# Substitutions in a minibinder against a type I restriction enzyme R protein

The target was a type I restriction enzyme R protein N-terminal domain-containing protein from Bacillales.

Target sequence: MNLNKLNPECYEEFEHETVLTEEDNNVRYQLKVRLKVSSKQGIYINLPLLKKLSKYLQADYKIANPPKDCDAIIIDKDSNIAYLIEMKRSSNASTNERINEQLSAGMKWLEHICFCTDTISGDYRIIKVAVMIESSRRSRSRGQQEGTVIGYDFYRKTGNSLALEFIS

Starting binder: SEDRRIYDRILAQYAGNPPAQRRARELLDRFLELKERGEIDEDEDEVFDEFDFIANVVRFEARKAAAASGAPPQ

The two are predicted to dock like this:
Amino acid sequence: MNLNKLNPECYEEFEHETVLTEEDNNVRYQLKVRLKVSSKQGIYINLPLLKKLSKYLQADYKIANPPKDCDAIIIDKDSNIAYLIEMKRSSNASTNERINEQLSAGMKWLEHICFCTDTISGDYRIIKVAVMIESSRRSRSRGQQEGTVIGYDFYRKTGNSLALEFIS
Amino acid sequence: SEDRRIYDRILAQYAGNPPAQRRARELLDRFLELKERGEIDEDEDEVFDEFDFIANVVRFEARKAAAASGAPPQ
Repeated sequence: MNLNKLNPECYEEFEHETVLTEEDNNVRYQLKVRLKVSSKQGIYINLPLLKKLSKYLQADYKIANPPKDCDAIIIDKDSNIAYLIEMKRSSNASTNERINEQLSAGMKWLEHICFCTDTISGDYRIIKVAVMIESSRRSRSRGQQEGTVIGYDFYRKTGNSLALEFIS
Repeated sequence: SEDRRIYDRILAQYAGNPPAQRRARELLDRFLELKERGEIDEDEDEVFDEFDFIANVVRFEARKAAAASGAPPQ
């Protein structure tokens, strides 16, 4: 991925670990993401910011049904894996259908970014994951062990950290 | 120990599904190895969340494998 063709505000090159930030209704929450232990180098792409800085798209607040996205793309440069990551405040914040639409939109953004950066998106193995940021211990103790995820192709995690070791 | 109890509970869920149980053991062994090496935050909530994640990963992969073979999900 030829990063000199991307606005540097939209991405971060990192080693081993980075922190994803999301803001919703002036509430900021974070996800610590760690690459596989065998991997050293990653790229974090902040998709909402990349979209917002686009000069050819209208601002979301000015239009109906603005283009969807997911919160982040994480590239593991050592394994050629692209992780599409959606962050939600809790397990009840969105339906699986909505999350799937956001992650599918993230795939389209990855294809566009790859086109813009002299890269073939098909060279990446794609992994989709949704992370429900933990806000209460009571939610965890009640255990939603059967996420009825039927017909959707993404992993689910609860908490404020994501180790990519377990889904790579 | 509590870690071992959770480990055993997760494995027991797949006693009737040897490929899924092997996968679960692989991930759980890896997690405990990383934890012993100090690569995992030892905060009780984060440890619990990681065990839960591993269980969800195995469940998702087992369901996906069953769908590909035409077998009913368990």

All structures and binding effects here are computed predictions that only experiments could confirm.

## Leucine in place of Glu39

Leucine in place of the binder's loop residue Glu39 ranked better and became the running best. The glutamate's backbone had hydrogen-bonded to target Arg34, whereas leucine rested against target Val37. This hydrophobic contact may have outweighed both that bond and the contact binder Phe53 lost with target Phe166.

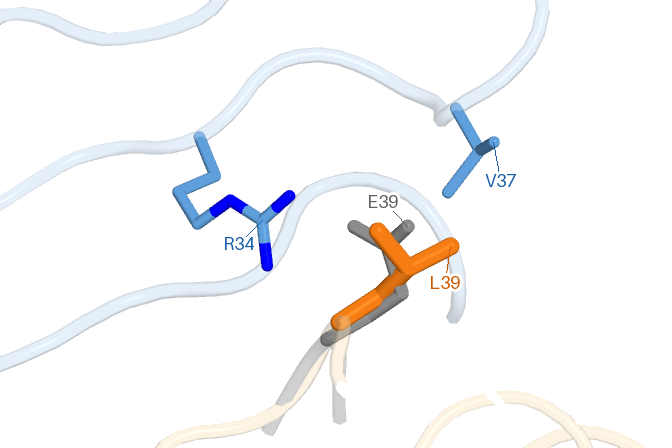
Leucine (orange) in place of binder Glu39 (gray), with target Arg34 and Val37 (blue). Dashes in these pictures mark polar contacts in a single prediction; the text counts only contacts that most of the models share.

## Valine in place of Glu50, threonine in place of Ile54

Valine in place of Glu50 and threonine in place of Ile54, both in binder helix 3, ranked far lower. Glu50 had formed a salt bridge with target Lys157, and both original residues had packed against target Phe166. Neither smaller replacement kept a stable contact, and new Phe166 contacts elsewhere apparently did not compensate.

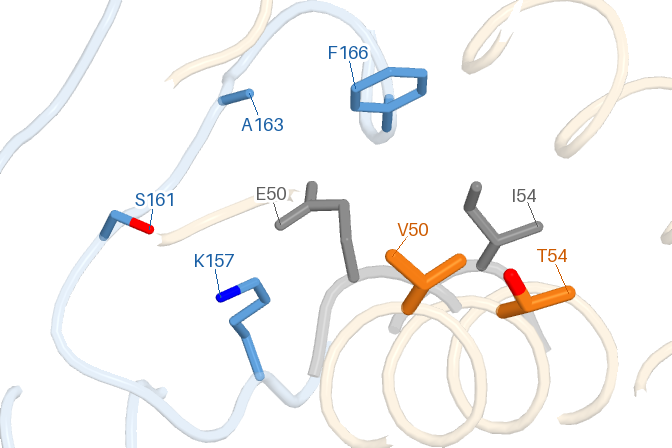
Valine and threonine in place of binder Glu50 and Ile54, with target Lys157 and Phe166.

## Glutamine in place of Ile54

Glutamine in place of binder Ile54 was strongly disfavored by the calculation. The binder could no longer be placed reliably, suggesting that a polar amide was a poor substitute for branched hydrocarbon against target Phe166.

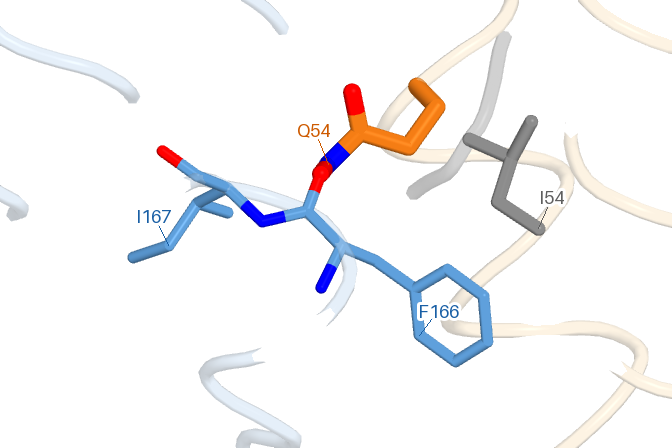
Glutamine in place of binder Ile54, with target Phe166 and Ile167.

## Phenylalanine in place of Leu27, alanine in place of Ile54

Predicted binding was much weaker with phenylalanine in place of Leu27, in binder helix 2, and alanine in place of Ile54. Leu27 had only grazed target Phe166, while Ile54 had packed against it. No dependable complex emerged; alanine may have left a gap, but its effect was not isolated.

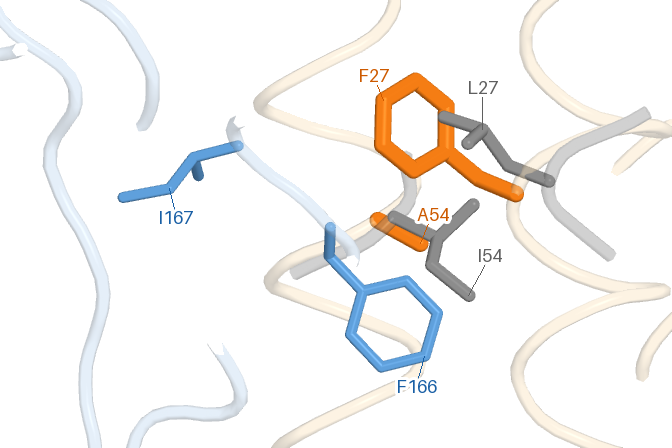
Phenylalanine and alanine in place of binder Leu27 and Ile54, with target Phe166 and Ile167.

## Asparagine in place of Asp49 and Glu50

Asparagine in place of both Asp49 and Glu50 in binder helix 3 ranked higher, and the pair joined Leu39 in the running best. Position 49 exchanged its salt bridge with target Arg140 for a hydrogen bond and added packing against target Thr158. Position 50 gave up its salt bridge and packing, merely brushing target Lys157, Ser161 and Phe166.

Binder Glu46 now paired with Lys157, and binder Ile40 reached Phe166. Binder Leu39 shifted from target Val37 to Arg34, while binder Glu61 stopped packing against target Tyr155. Removing two charges from this acidic stretch may have let Glu46 engage, though neither substitution could be credited alone.

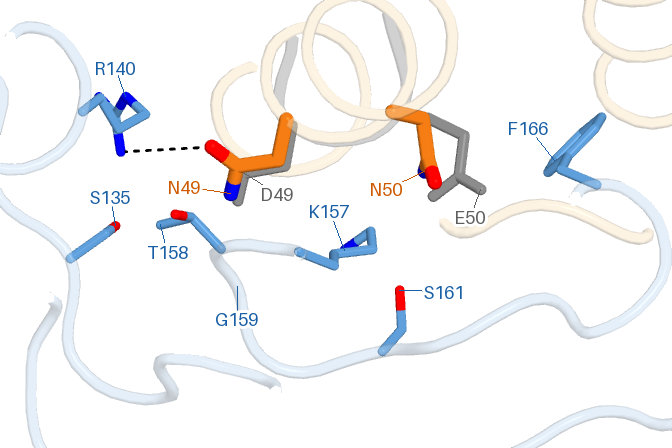
Asparagines in place of binder Asp49 and Glu50, with target Arg140, Lys157, Thr158 and Phe166.

## Glutamine in place of Phe53

Glutamine in place of Phe53, in binder helix 3, was predicted to be severely damaging. The ring had nestled among target Arg156, Lys157, Leu162, Phe166 and Ile167. Without it the binding arrangement was uncertain, probably because a flexible amide could not cover those nonpolar side chains and the basic residues' hydrocarbon stems.

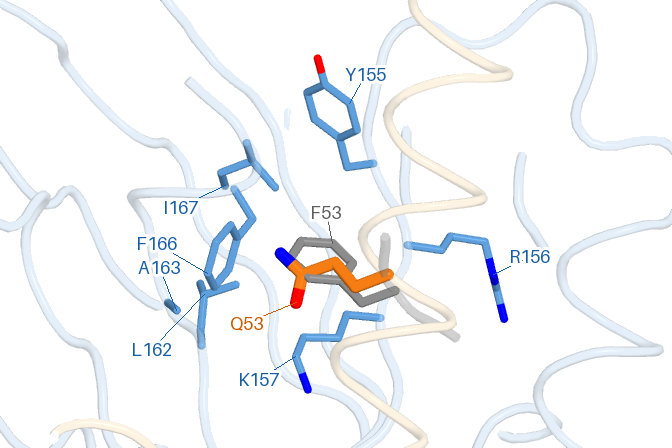
Glutamine in place of binder Phe53, with target Arg156, Lys157, Leu162, Phe166 and Ile167.

## Phenylalanine in place of Leu39, glutamate in place of Phe53

A binder with phenylalanine in place of Leu39 and glutamate in place of Phe53 ranked far worse. It had no reliable placement, so the fate of the loop's contacts with target Arg34 was unknown. Burying a charge at Phe53's largely hydrophobic site was a plausible cost, although the bulkier loop residue could have contributed.

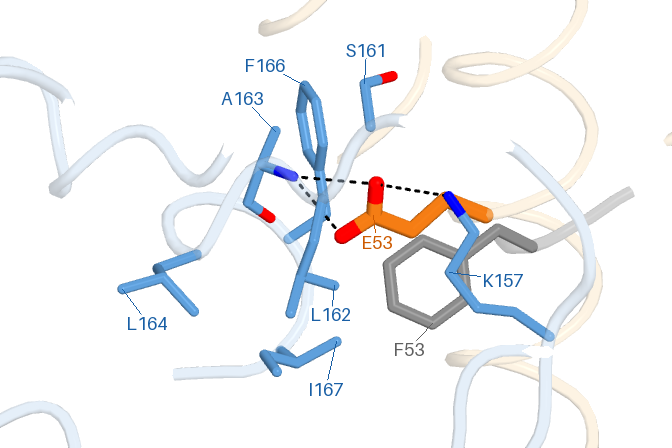
Glutamate in place of binder Phe53, with target Lys157, Leu162, Phe166 and Ile167.

## Tryptophan in place of Glu46, serine in place of Asp52

The calculation strongly disfavored tryptophan in place of Glu46 together with serine in place of Asp52, both in binder helix 3. Besides pairing with target Lys157, Glu46 had lain against Gly159 and Ser161 and hydrogen-bonded to the Ser161 side chain and the Asn160 and Ser161 backbone. Asp52 had only skimmed target Gln144. No trustworthy complex resulted, perhaps because a bulky indole could not reproduce the carboxylate's network.

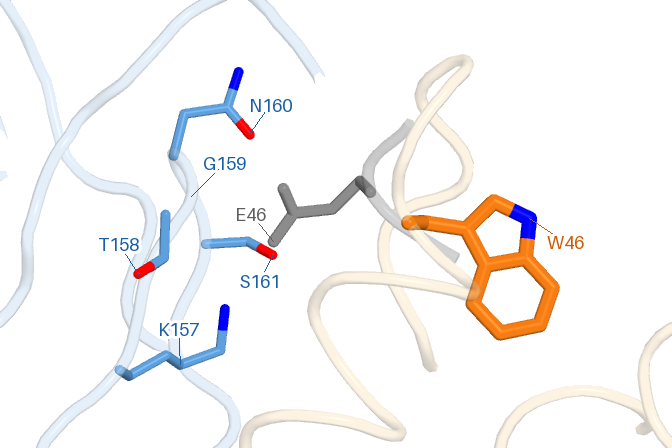
Tryptophan in place of binder Glu46, with target Lys157, Gly159, Asn160 and Ser161.

## Methionine in place of Phe31

Methionine in place of Phe31, in binder helix 2, ranked about the same and was not kept. Both side chains packed against target Phe166, suggesting that a nonaromatic hydrophobe sufficed, even though binder Leu39 and Ile40 lost their respective packing against target Arg34 and Phe166.

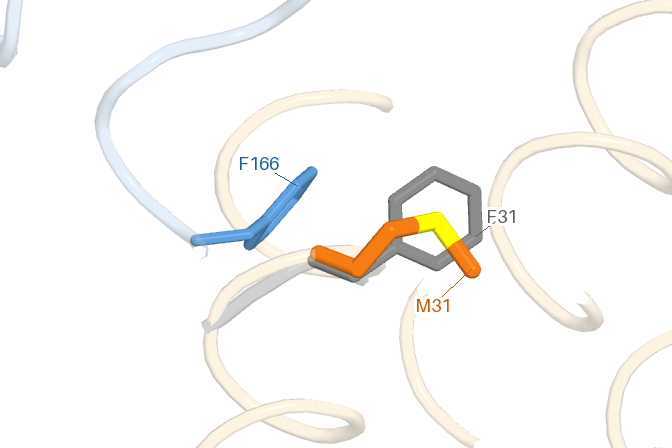
Methionine in place of binder Phe31, with target Phe166.

## Leucine in place of Ala71

Leucine in place of binder Ala71 was predicted to be tolerated, without a gain that would change the running best. Neither residue made a lasting target contact from this loop, which probably explained the indifference.

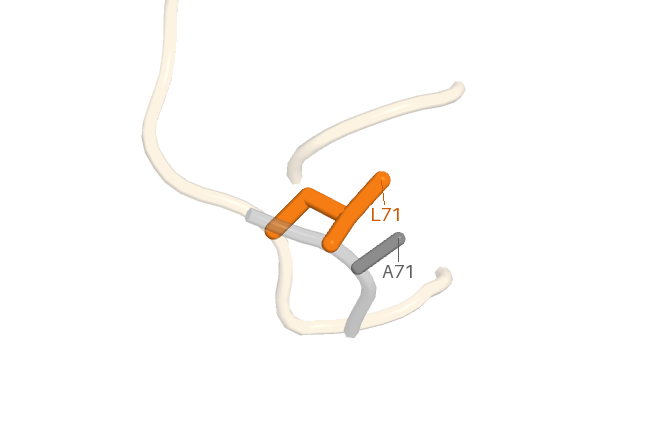
Leucine in place of binder Ala71, with no target residue near enough to draw.

## Valine in place of Phe53, tryptophan in place of Val57

Valine in place of Phe53 with tryptophan in place of Val57, a turn further along binder helix 3, ranked much lower. The binder's position became uncertain. Valine may have underfilled the site around target Leu162 and Ile167, or tryptophan may have crowded target Tyr155, where Val57 had rested.

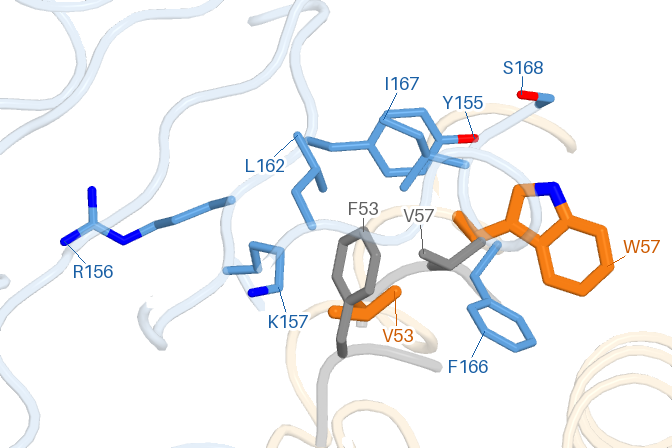
Valine and tryptophan in place of binder Phe53 and Val57, with target Tyr155, Leu162 and Ile167.

## Methionine in place of Leu39

Predicted binding was essentially unchanged with methionine in place of binder Leu39, so leucine stayed. Methionine traded the backbone hydrogen bond and packing with target Arg34 for contact with target Val37, and binder Glu61 regained its packing against target Tyr155. The two loop arrangements seemed comparably useful.

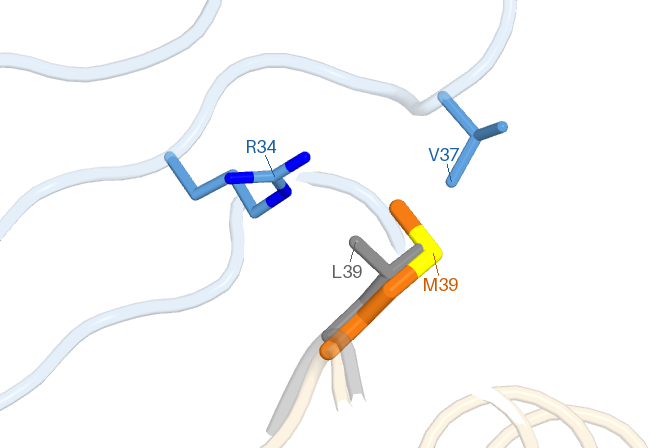
Methionine in place of binder Leu39, with target Arg34 and Val37.

## Methionine in place of Arg37

Methionine in place of Arg37, in binder helix 2, ranked worse. The substitution removed a positive charge, but both residues made only glancing contact with target Val37, so the contacts did not explain the result.

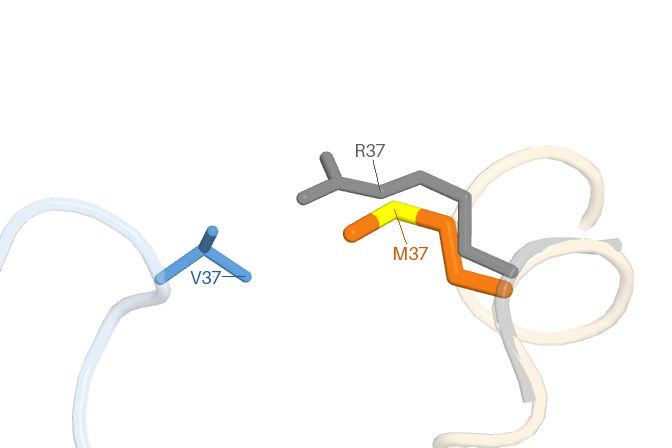
Methionine in place of binder Arg37, with target Val37.

## Tyrosine in place of Phe60

Tyrosine in place of Phe60, in binder helix 3, ranked about level with the running best and was not adopted. The ring still lay against target Asp153, Phe154 and Tyr155, and tyrosine added hydrogen bonds to Asp153 and the Phe154 backbone. These may only have repaid the cost of stripping water from the hydroxyl.

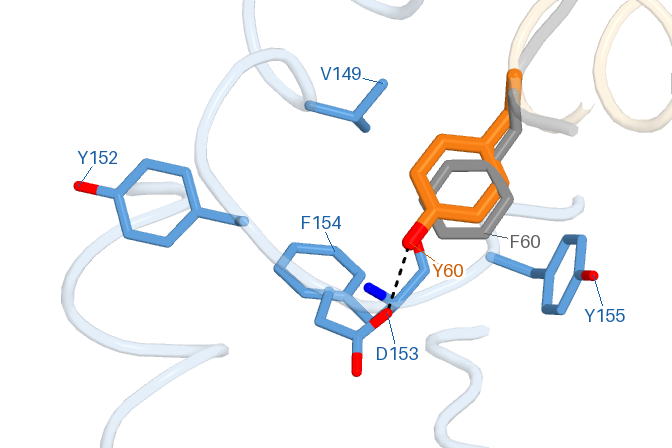
Tyrosine in place of binder Phe60, with target Asp153, Phe154 and Tyr155.

## Methionine in place of Asn49

With methionine in place of binder Asn49, predicted binding was weaker. Methionine kept the contact with target Thr158 and lay along target Arg137 and Arg140, but lost the hydrogen bond to Arg140. This charged patch appeared to prefer a polar partner to extra packing.

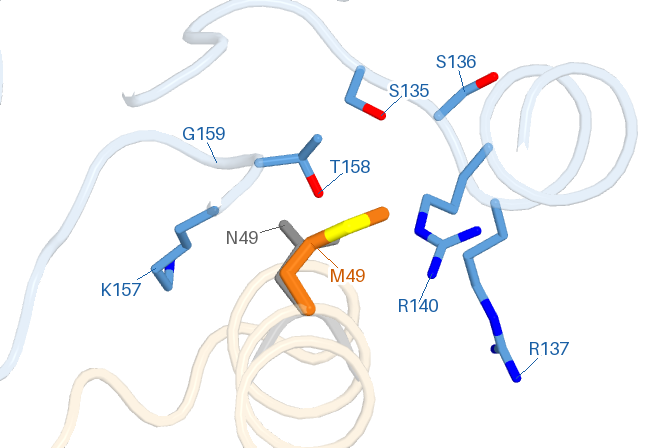
Methionine in place of binder Asn49, with target Arg137, Arg140 and Thr158.

## Tyrosine in place of Arg30, threonine in place of Asp52

Tyrosine in place of Arg30, in binder helix 2, plus threonine in place of Asp52 was predicted to be highly damaging. Tyrosine preserved packing against target Glu165 and Phe166 and reached Val37, but forfeited the Glu165 salt bridge. Threonine lost the faint contact with target Gln144.

The binder also shifted, parting its Leu34 from target Val37 and Glu165 and its Ile40 from Phe166. The missing charge pair was a plausible cause, but neither substitution was tested alone.

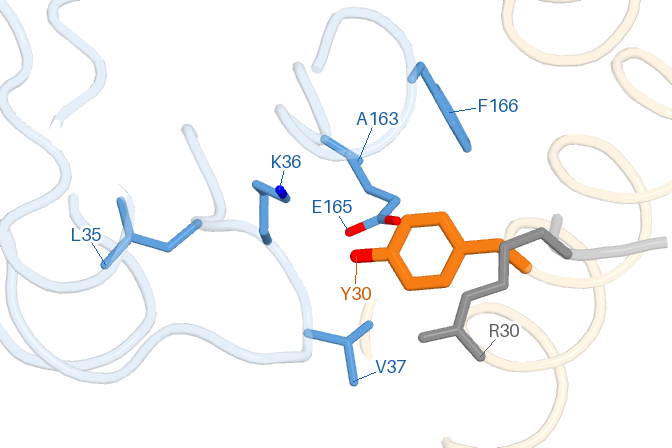
Tyrosine in place of binder Arg30, with target Val37, Glu165 and Phe166.

## Aspartate in place of Glu46

Aspartate in place of binder Glu46 ranked far lower. The network with target Lys157 and Gly159 through Ser161 dwindled to a light touch on Asn160, and binder Leu39 stopped packing against target Arg34. A new salt bridge between binder Asp41 and target Lys32 did not rescue the variant. With charge conserved, the likely problem was a side chain one methylene too short.

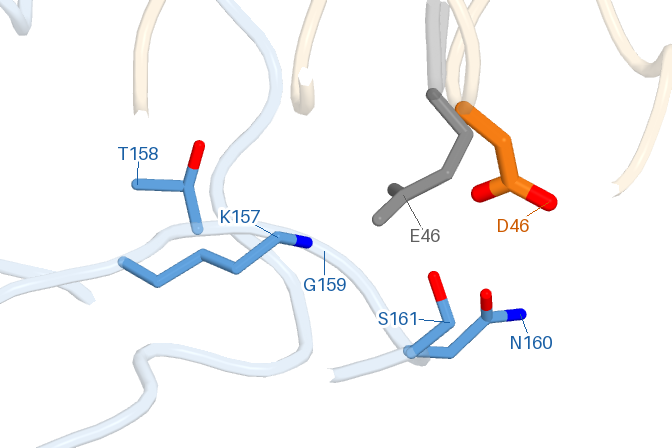
Aspartate in place of binder Glu46, with target Lys157, Asn160 and Ser161.

## Leucine in place of Val57, isoleucine in place of Phe60

Leucine in place of binder Val57 with isoleucine in place of Phe60 was heavily disfavored by the calculation. Leucine kept contact with target Tyr155 and reached Phe166, while binder Phe53 lost target Leu162 and Phe166. Isoleucine left target Asp153 through Tyr155 and scarcely met Ile150. Crowding by leucine, loss of the flat ring, or both could have been responsible.

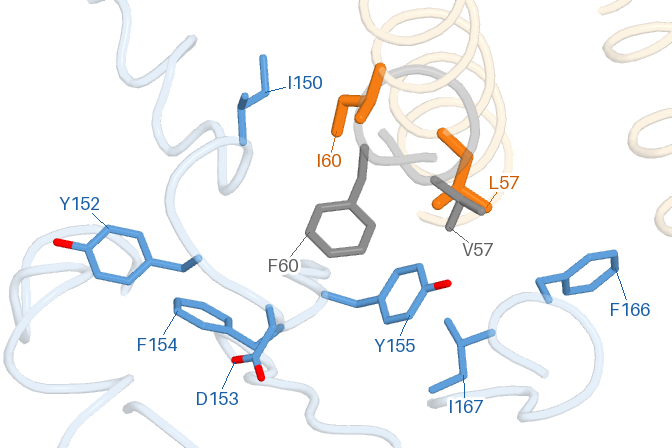
Leucine and isoleucine in place of binder Val57 and Phe60, with target Ile150, Asp153, Tyr155 and Phe166.

## Leucine in place of Glu39, asparagine in place of Asp49 and Glu50

The overall best design carried Leu39, Asn49 and Asn50 and ranked better than the starting binder.

Final binder: SEDRRIYDRILAQYAGNPPAQRRARELLDRFLELKERGLIDEDEDEVFNNFDFIANVVRFEARKAAAASGAPPQ

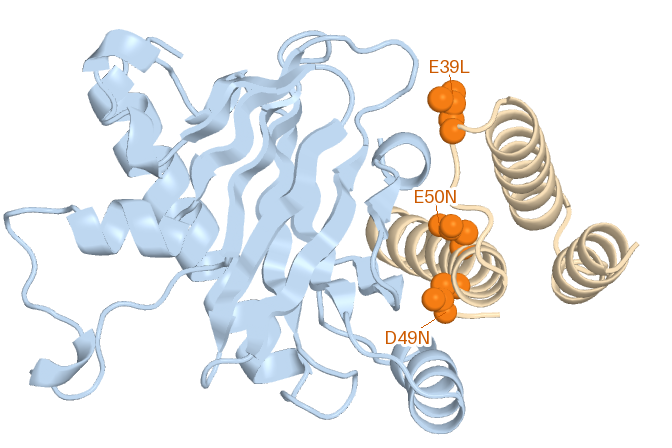
The final complex, with the target pale blue, the binder pale orange and the substituted side chains as orange spheres.

The predictions favored a hydrophobic center on the binder: a large nonpolar ring at 53 against target Leu162, Phe166 and Ile167, and isoleucine at 54 against Phe166. Nearby, they favored keeping binder Val57 together with phenylalanine or tyrosine at 60, along target Asp153 through Tyr155. Binder position 31 accepted phenylalanine or methionine, and 39 leucine or methionine.

Around that center, the preferred binder had a full-length glutamate at 46 for target Lys157 through Ser161, asparagines at 49 and 50, with the former bonding to target Arg140, and Arg30 opposite target Glu165. Binder Arg37 also seemed worth keeping, for unclear reasons. The predictions argued against polar residues at 53 or 54, a shorter acid at 46, and trading the hydrogen bond at 49 for hydrophobic bulk.